# A minibinder on a DUF6156 family protein, side chain by side chain

Our starting design is a helical minibinder of 93 residues, which lies across the strands and adjoining loops of its target, a DUF6156 family protein from Betaproteobacteria.

Here is the target: MSAAEAEAPPHSVRCFLTYSGVKLPLQLSQELDSTALRHRNTYFRAEYDAQRRMLRCDKIVYGEVEMCHDYRWADDGTLREAVYTSVHDENGPQVLSFGG

And here is the starting binder: SRKQVKELIKELLKLAKKNEIEYLIFLGKMVYNEVRDSPDKEIEKMLVEVLAQALKNIDEFKTDKDKEKFINLVKSFAKVFGPEFIKEVIKLN

Co-folded model of the target and the binder:
């Protein structure tokens, strides 16, 4: 059974201290390794697909997801959708669509 | 950080002037999350300007759903800054 037949390349998860700017997907910075994470109450956890495109970004506060962005990508690599969810927002998720 | 929040709000003003309401609402929700626990008078004034600018164009929003989402965003900030926030947004129109 070949790796290509069994599954797509795995997603990766990386953690960061902060972000900068206003571009979507969020531009995360100051990547954290496991040692640095043990001493942090607040950080960002990002999941990437095999093409290194961000699929999800969670803001973690005291071990819980406080807010997240979910990203959907077109096959050509362009961002098609961002969905914002927050535990503090009672109006439900906010969706932003790109292109048409 | 507070510097990052002010940078975001400056970009929201640009979006409001361009009538990019869907993007403005999306990033506005992100700003709400950043300021809800640590309100600031300068940030409040900046947000009043942004929302008042967007309100000037409300009849040009593509859908009634966008109008509803924008109004809900204003209400969310009023929860942070108090009920006079809405009056200040309307007053600058």
């Amino acid at each position: 059974m070949s790796a290509a037949e069994a599954e797509a390349p795995p997603h990766s998860v990386r953690c960061f201290l902060t972000y900068s700017g206003v571009k979507l997907p969020l531009q995360l910075s100051q990547e954290l390794d496991s040692t640095a994470l043990r001493h942090r109450n607040t950080y960002f956890r990002a999941e990437y697909d095999a093409q290194r495109r961000m699929l999800r970004c969670d803001k973690i506060v005291y071990g819980e997801v406080e807010m997240c962005h979910d990203y959907r990508w077109a096959d050509d690599g362009t961002l098609r959708e961002a969905v914002y969810t927050s535990v503090h927002d009672e109006n439900g998720p906010q969706v932003l669509s790109f292109g048409g | 950080s507070r510097k990052q929040v002010k940078e975001l709000i400056k970009e929201l003003l640009k979006l409001a002037k361009k009538n990019e309401i869907e993007y403005l609402i999306f990033l506005g929700k992100m700003v709400y999350n950043e300021v809800r626990d640590s309100p600031d008078k300068e940030i409040e004034k900046m947000l009043v300007e942004v929302l008042a600018q967007a309100l000037k164009n409300i009849d040009e929003f593509k859908t009634d759903k966008d109008k509803e989402k924008f109004i809900n965003l204003v209400k969310s900030f009023a929860k942070v800054f108090g009920p006079e926030f809405i009056k200040e947004v309307i007053k600058l129109n």

Every structure and outcome we discuss is computed rather than measured, so real binding may differ.

From the binder's helix 2, F26 settles among target L24, H69, A82, V83, Y84, Q94 and L96, and M30 rests against target Y19 and L26. Binder K29 and E34 form salt bridges with target D89 and K59, respectively. Alongside, helix 1 brings Q4 to target Y19, and L8 and E11 to target V22.

We make each mutant from the best design so far, the incumbent, and judge it against that design. To begin with, the incumbent is our starting binder.

## Helix 2 and the neighbouring helix 4

Were the binder to take on N33H, the predicted result would be no change in binding. This helix 2 asparagine only grazes the target, whereas histidine lays its ring against target Y84, S86, H88 and D89. Meanwhile, binder Y23 gains a hydrogen bond to the backbone of target L24, and the backbone of binder K29 loses its bond to target Y84. The gains and losses may cancel, and we keep the incumbent.

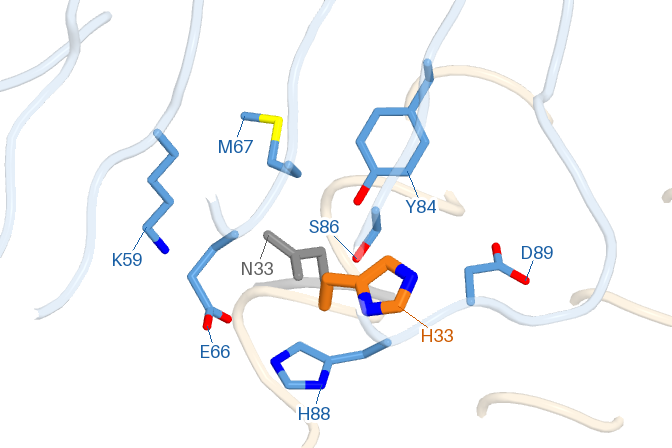
Binder N33H near target Y84, S86, H88 and D89, with the old side chain gray, the new one orange and target residues blue. The close-ups each come from a single predicted structure, whose polar contacts are dashed; the text counts only contacts that most of the models share.

If the binder takes on N72G, its engagement with the target is expected to be preserved. Asparagine and glycine alike make only glancing contact with target N91 from this spot on helix 4. Glycine can loosen a helix, but no cost shows here, and the incumbent stays.

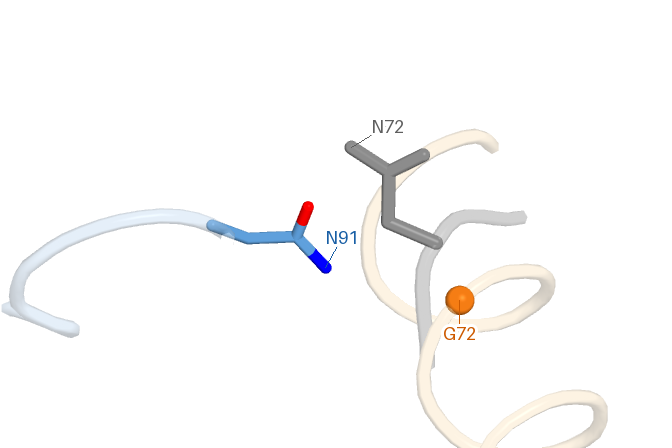
Binder N72G beside target N91.

For predicted binding, E22K is neutral. The glutamate on helix 2 skims target L96, and the lysine skims both L96 and target Q94, while binder K69 picks up a hydrogen bond to that glutamine. The position is probably too peripheral for its charge to matter, and we leave it as glutamate.

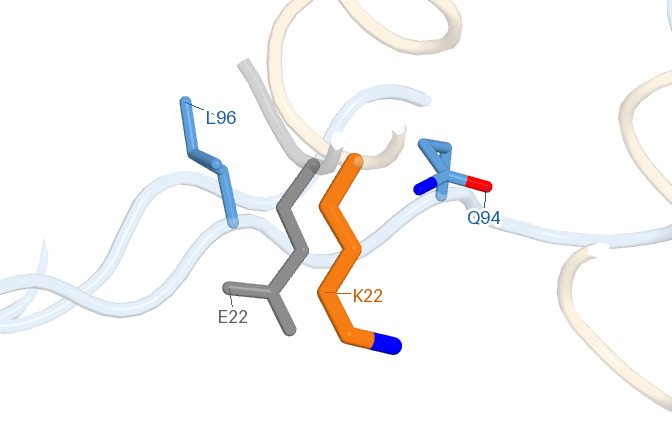
Binder E22K with target Q94 and L96.

Were we to introduce K79H, modelled binding would be about the same. The lysine on helix 4 only just reaches target E90, and the shorter histidine has no lasting contact at all. There seems to be little to lose, and the incumbent stands.

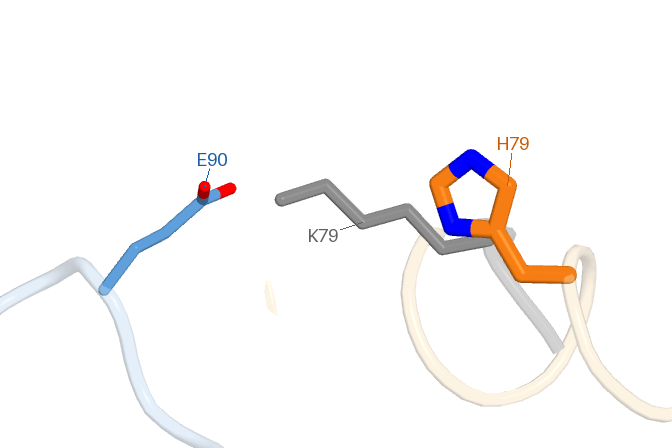
Binder K79H with target E90.

## Around the target's Y19 and V22

If the binder takes on L8Y, its predicted engagement is preserved. Leucine on helix 1 leans on target V22, and the larger tyrosine extends that contact to target Y19 and G21. Binder L27 also meets target L24, and binder K79 forms a salt bridge with target E90. Notice that added contact need not make a better design; we keep the leucine.

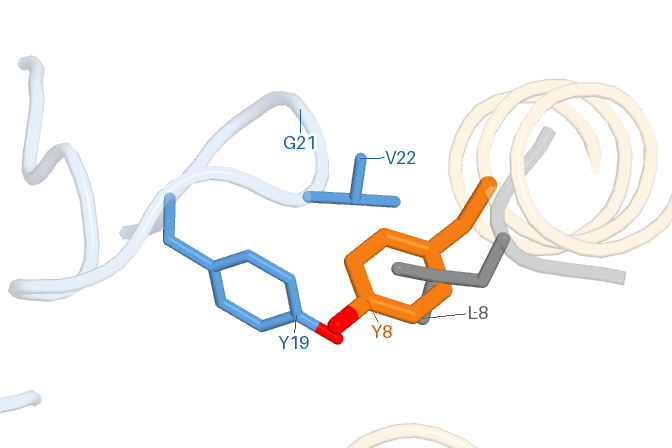
Binder L8Y with target Y19, G21 and V22.

For binding to the target, E7S is computed to be neutral. Neither glutamate nor serine holds a contact with the target from this helix 1 position, which is presumably why the charge is dispensable. The incumbent is unchanged.

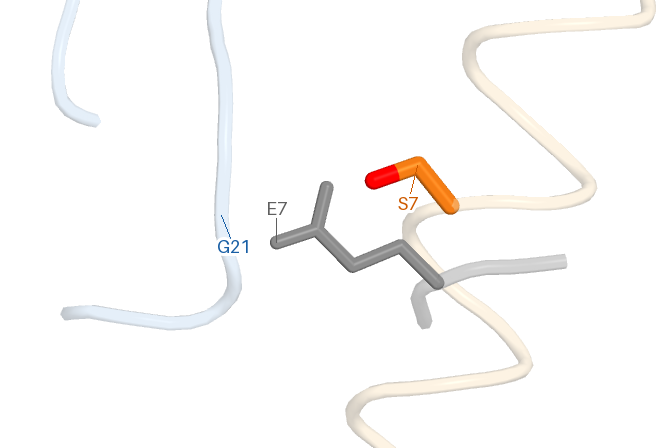
Binder E7S with target G21.

Were the binder to take on M30A, the result would be a large loss of predicted binding. Methionine reaches from helix 2 to target Y19 and L26, and with alanine the binder can no longer be placed reliably. We infer that a methyl group is too short to cover this hydrophobic patch, and we discard the mutant.

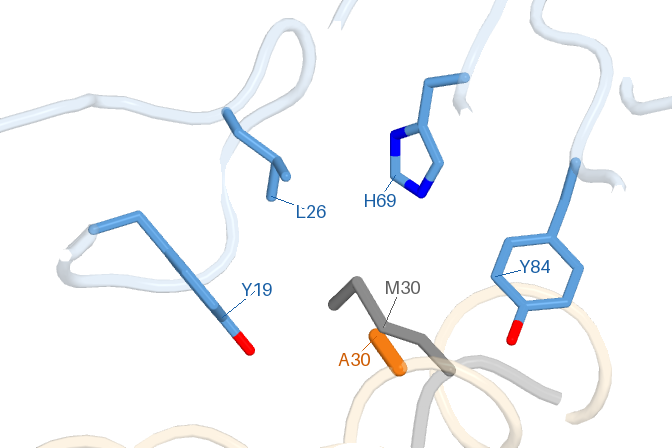
Binder M30A with target Y19, L26, H69 and Y84.

If the binder takes on E11R, its engagement is expected to be impaired. The glutamate on helix 1 lies against target V22, but the arginine mutant has no dependable placement for us to inspect. Contact with an uncharged valine does not explain why a charge reversal should hurt. We retain the glutamate.

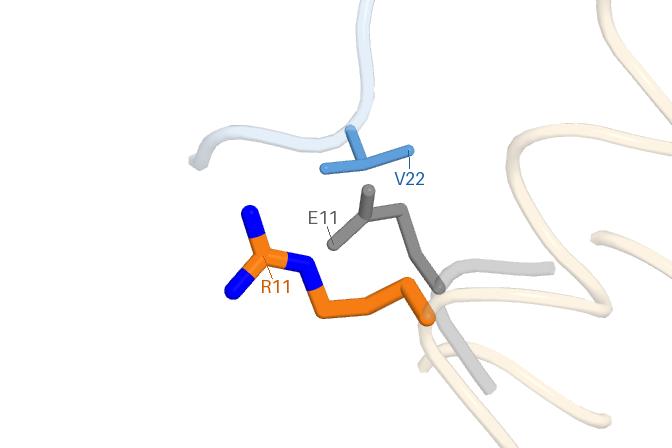
Binder E11R beside target V22.

## Helix 2 across the target's strands

For predicted binding, F26I is severely detrimental. The phenylalanine ring spans a largely hydrophobic surface that includes target L24, A82, Y84 and L96, and with isoleucine the arrangement of the complex becomes uncertain. Isoleucine is hydrophobic too, but shorter and branched near the backbone, so shape seems to matter. We set this mutant aside.

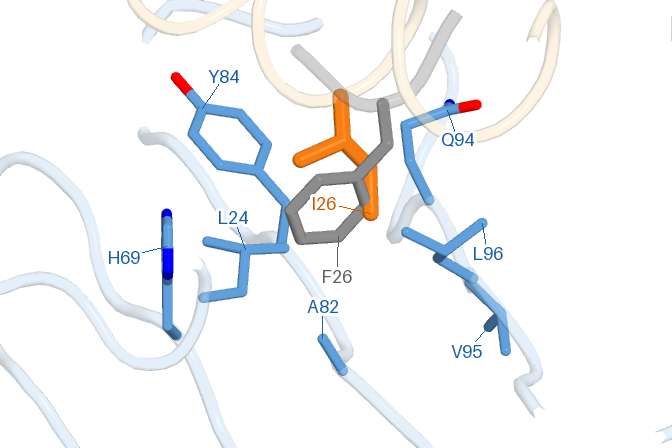
Binder F26I among target L24, H69, A82, Y84, Q94 and L96.

Were the binder to carry R36Y, we would expect no change in binding. Arginine on helix 2 rests on target H88 and hydrogen bonds to it. Tyrosine does both and adds a hydrogen bond to target E66, while binder M30 gains contact with target Y84. Either side chain apparently does the job, so the incumbent remains.

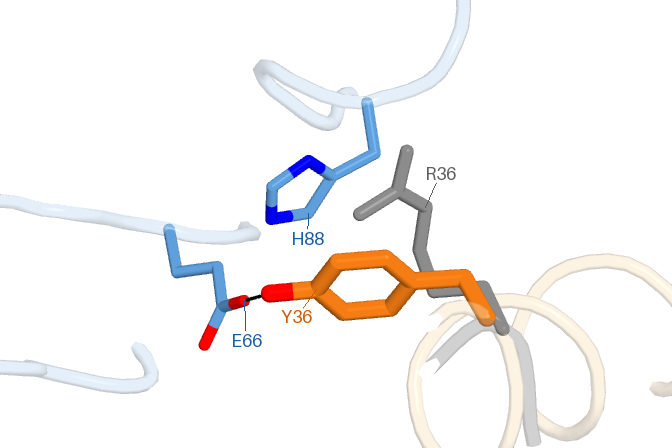
Binder R36Y with target E66 and H88.

If the binder takes on N33M, its modelled engagement is preserved. Where asparagine brushes the surface, methionine sits against target E66 and H88, and binder K79 again pairs with target E90. As with histidine, filling this rather polar spot brings no clear benefit, and we do not carry the replacement forward.

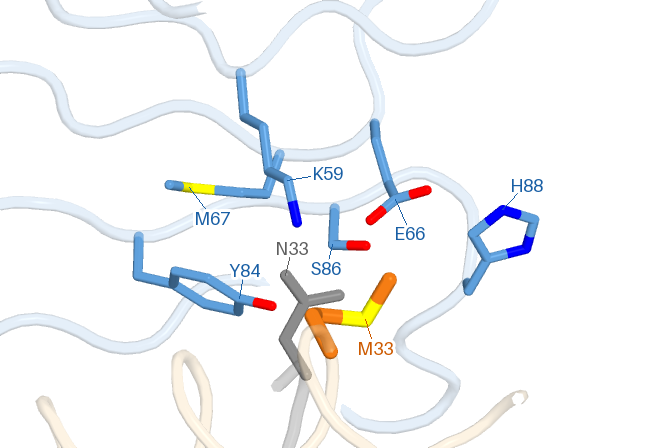
Binder N33M with target K59, E66, M67, Y84, S86 and H88.

For binding to the target, F26G is predicted to be highly detrimental. Glycine removes the whole side chain that lies among target L24, Y84 and L96, and no trustworthy complex emerges. An uncovered hydrophobic surface and a more flexible helix 2 could both contribute. Phenylalanine stays.

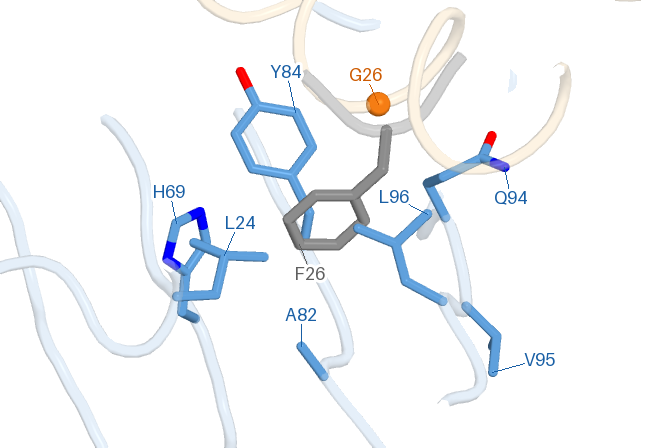
Binder F26G among target L24, H69, A82, Y84, Q94 and L96.

Were the binder to take on E34Q, computed binding would hardly change. Glutamine keeps the glutamate's hydrogen bond to target Y19 but gives up the salt bridge with target K59. Elsewhere, binder K79 pairs with target E90, and the backbone of binder K29 loses its hydrogen bond to target Y84. The negative charge looks optional, though with no gain we keep the incumbent.

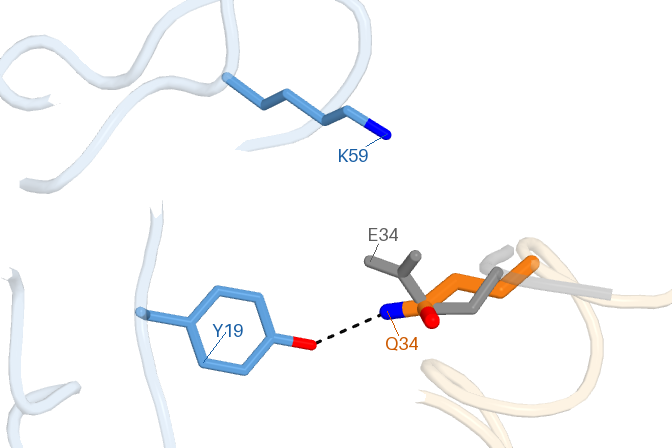
Binder E34Q with target Y19 and K59.

If the binder takes on M30K, its engagement is predicted to be greatly impaired. Methionine fits against target Y19 and L26, whereas the lysine mutant finds no convincing position on the target. Lysine has the length that alanine lacks, but it would bring a charge into a greasy patch. Together, these rejected mutants suggest that the site needs both reach and nonpolar character.

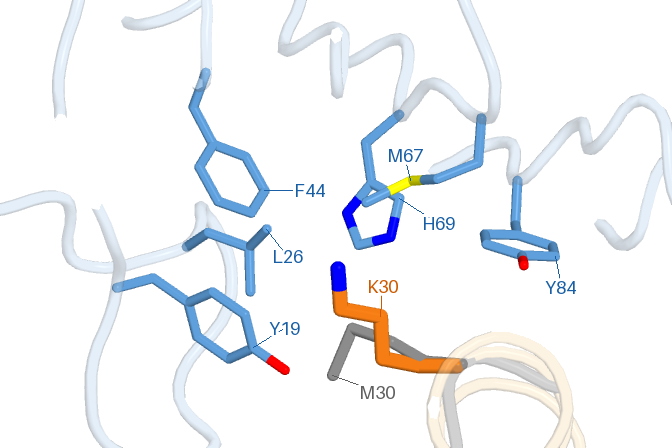
Binder M30K, laid onto the incumbent's pose, with target Y19, L26, F44, M67, H69 and Y84.

## An outlying loop and the face of helix 2

For predicted binding, E60Q is neutral. This residue lies in a binder loop and makes no persistent target contact as either glutamate or glutamine. The salt bridge between binder K79 and target E90 turns up again, and the incumbent holds.

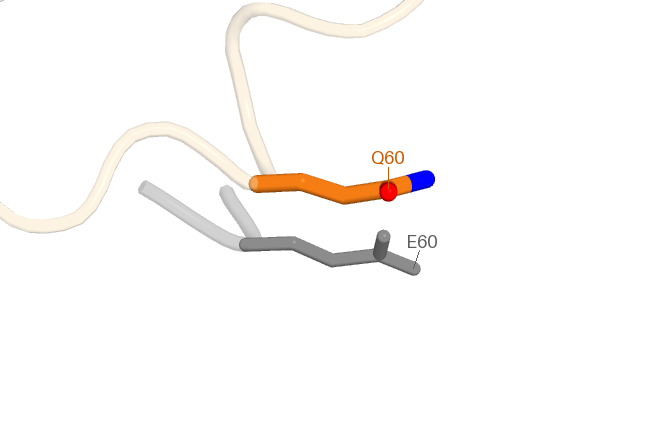
Binder E60Q, with no target residue close enough to draw.

Were the binder to take on F26M, the expected result would be a loss of binding, though a smaller one than with isoleucine or glycine. The complex is again too uncertain for us to read new contacts. Perhaps flexible methionine covers part of the ring's footprint around target L24, Y84 and L96, without matching its broad, flat face. We keep the ring.

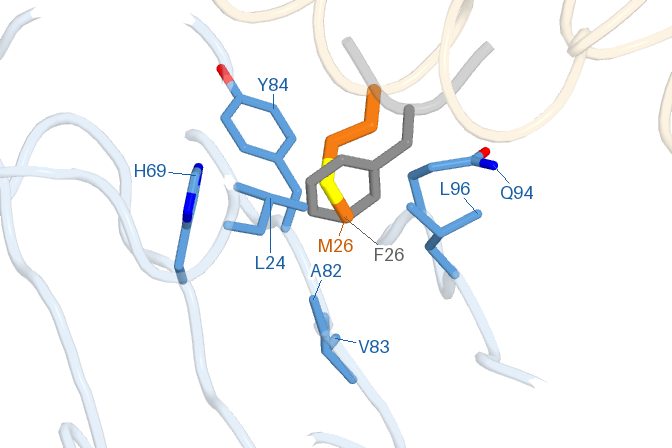
Binder F26M among target L24, H69, A82, V83, Y84, Q94 and L96.

If the binder takes on E34Y, its modelled engagement is impaired. Glutamate links to target Y19 and K59, while the tyrosine mutant has no well-defined binding mode. Remember that glutamine is tolerated here, so lost charge alone is an unlikely cause. More plausibly, the bulky ring fits poorly beside those residues, and we pass it over.

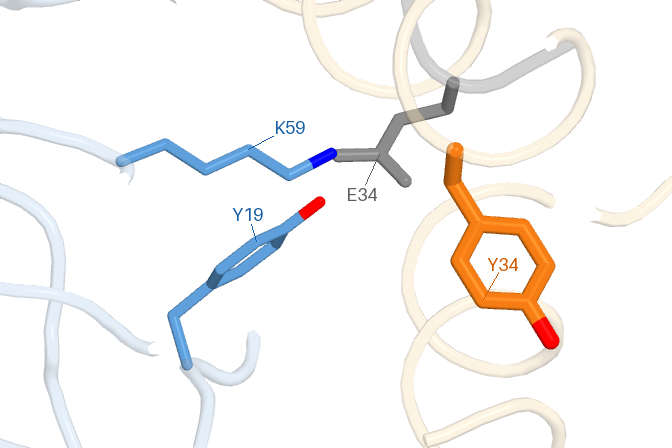
Binder E34Y with target Y19 and K59.

## The binder's N-terminus and helix 1

For binding to the target, S1G is predicted to be beneficial. Neither serine nor glycine keeps in touch with the target from the tip of the chain. Binder K79 gains its salt bridge with target E90, but we have seen that in neutral mutants too, so the contacts do not explain the improvement. This mutant becomes the incumbent.

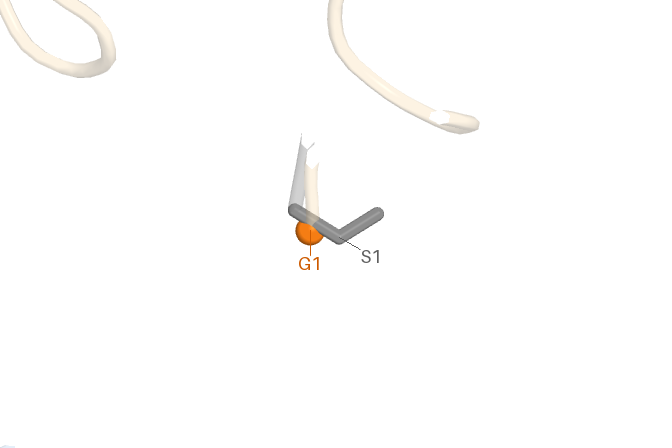
Binder S1G, with no target residue near enough to show.

Were this incumbent to take on N19T, the result would be a large improvement in predicted binding. Neither asparagine nor threonine makes sustained target contact from this helix 1 position, yet the binder shifts on the target. Binder K29 gains a hydrogen bond to target Q94, binder N33 gains one to target Y84, and binder M30 now meets target V22. On helix 1, Q4 and L8 stop resting against target Y19, and E11 leaves target V22.

Threonine branches close to the backbone and may alter how the helices settle together, letting helix 2 seat better, but that is an inference. We carry this replacement forward.

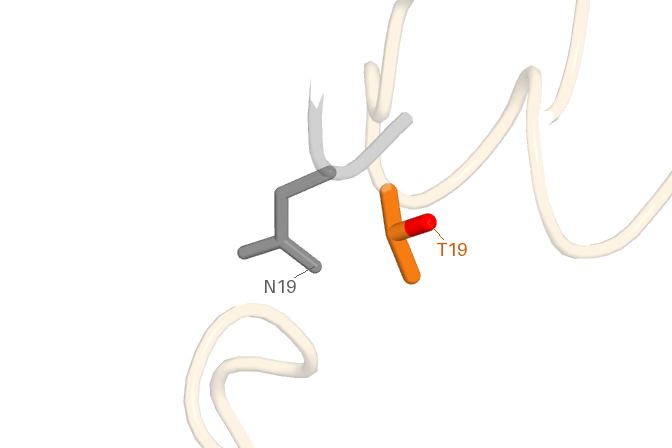
Binder N19T, with the old binder laid onto the new pose and no target residue close enough to draw.

## The interface as a whole

The best design overall combines S1G and N19T. It is predicted to bind far better than the starting design, and its interface is modelled with confidence.

Here is its sequence: GRKQVKELIKELLKLAKKTEIEYLIFLGKMVYNEVRDSPDKEIEKMLVEVLAQALKNIDEFKTDKDKEKFINLVKSFAKVFGPEFIKEVIKLN

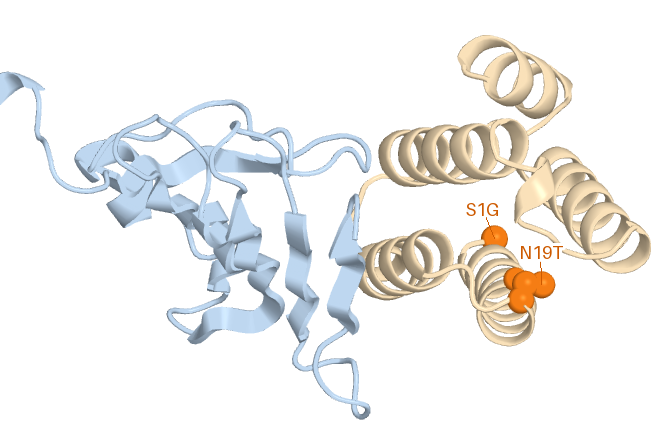
The whole final complex, with the target pale blue, the binder pale orange and the side chains that differ from the start as orange spheres.

So what does this target want from a binder? The predictions favor a hydrophobic centre on helix 2. Binder position 26 does best with a broad aromatic ring against target L24, Y84, L96 and their neighbours. Position 30 does best with a long, nonpolar side chain, here a methionine touching target V22, L26 and Y84. Binder Y23 and L27 extend this surface to target L96 and V22, respectively.

Around that centre, the favored design has polar partners. Binder K29 meets target D89 and Q94, binder N33 bonds to target Y84, and binder E34 and D37 pair with target K59, although D37 also sits near the like charge of target E66. Helix 3 holds the target's Y19 to V22 stretch, with hydrogen bonds from binder E42, K45 and E49 and nonpolar contact from binder M46 and V50. No replacement tests those helix 3 residues.

The predictions argue against smaller or nonaromatic side chains at binder position 26, a stub or a positive charge at 30, a bulky ring at 34, where glutamine is acceptable, and arginine at 11. They give little reward for extra contact at positions 8, 33 or 36. They favor keeping the hydrophobic centre intact while exploring small changes away from the contact surface, which can alter how the whole binder sits.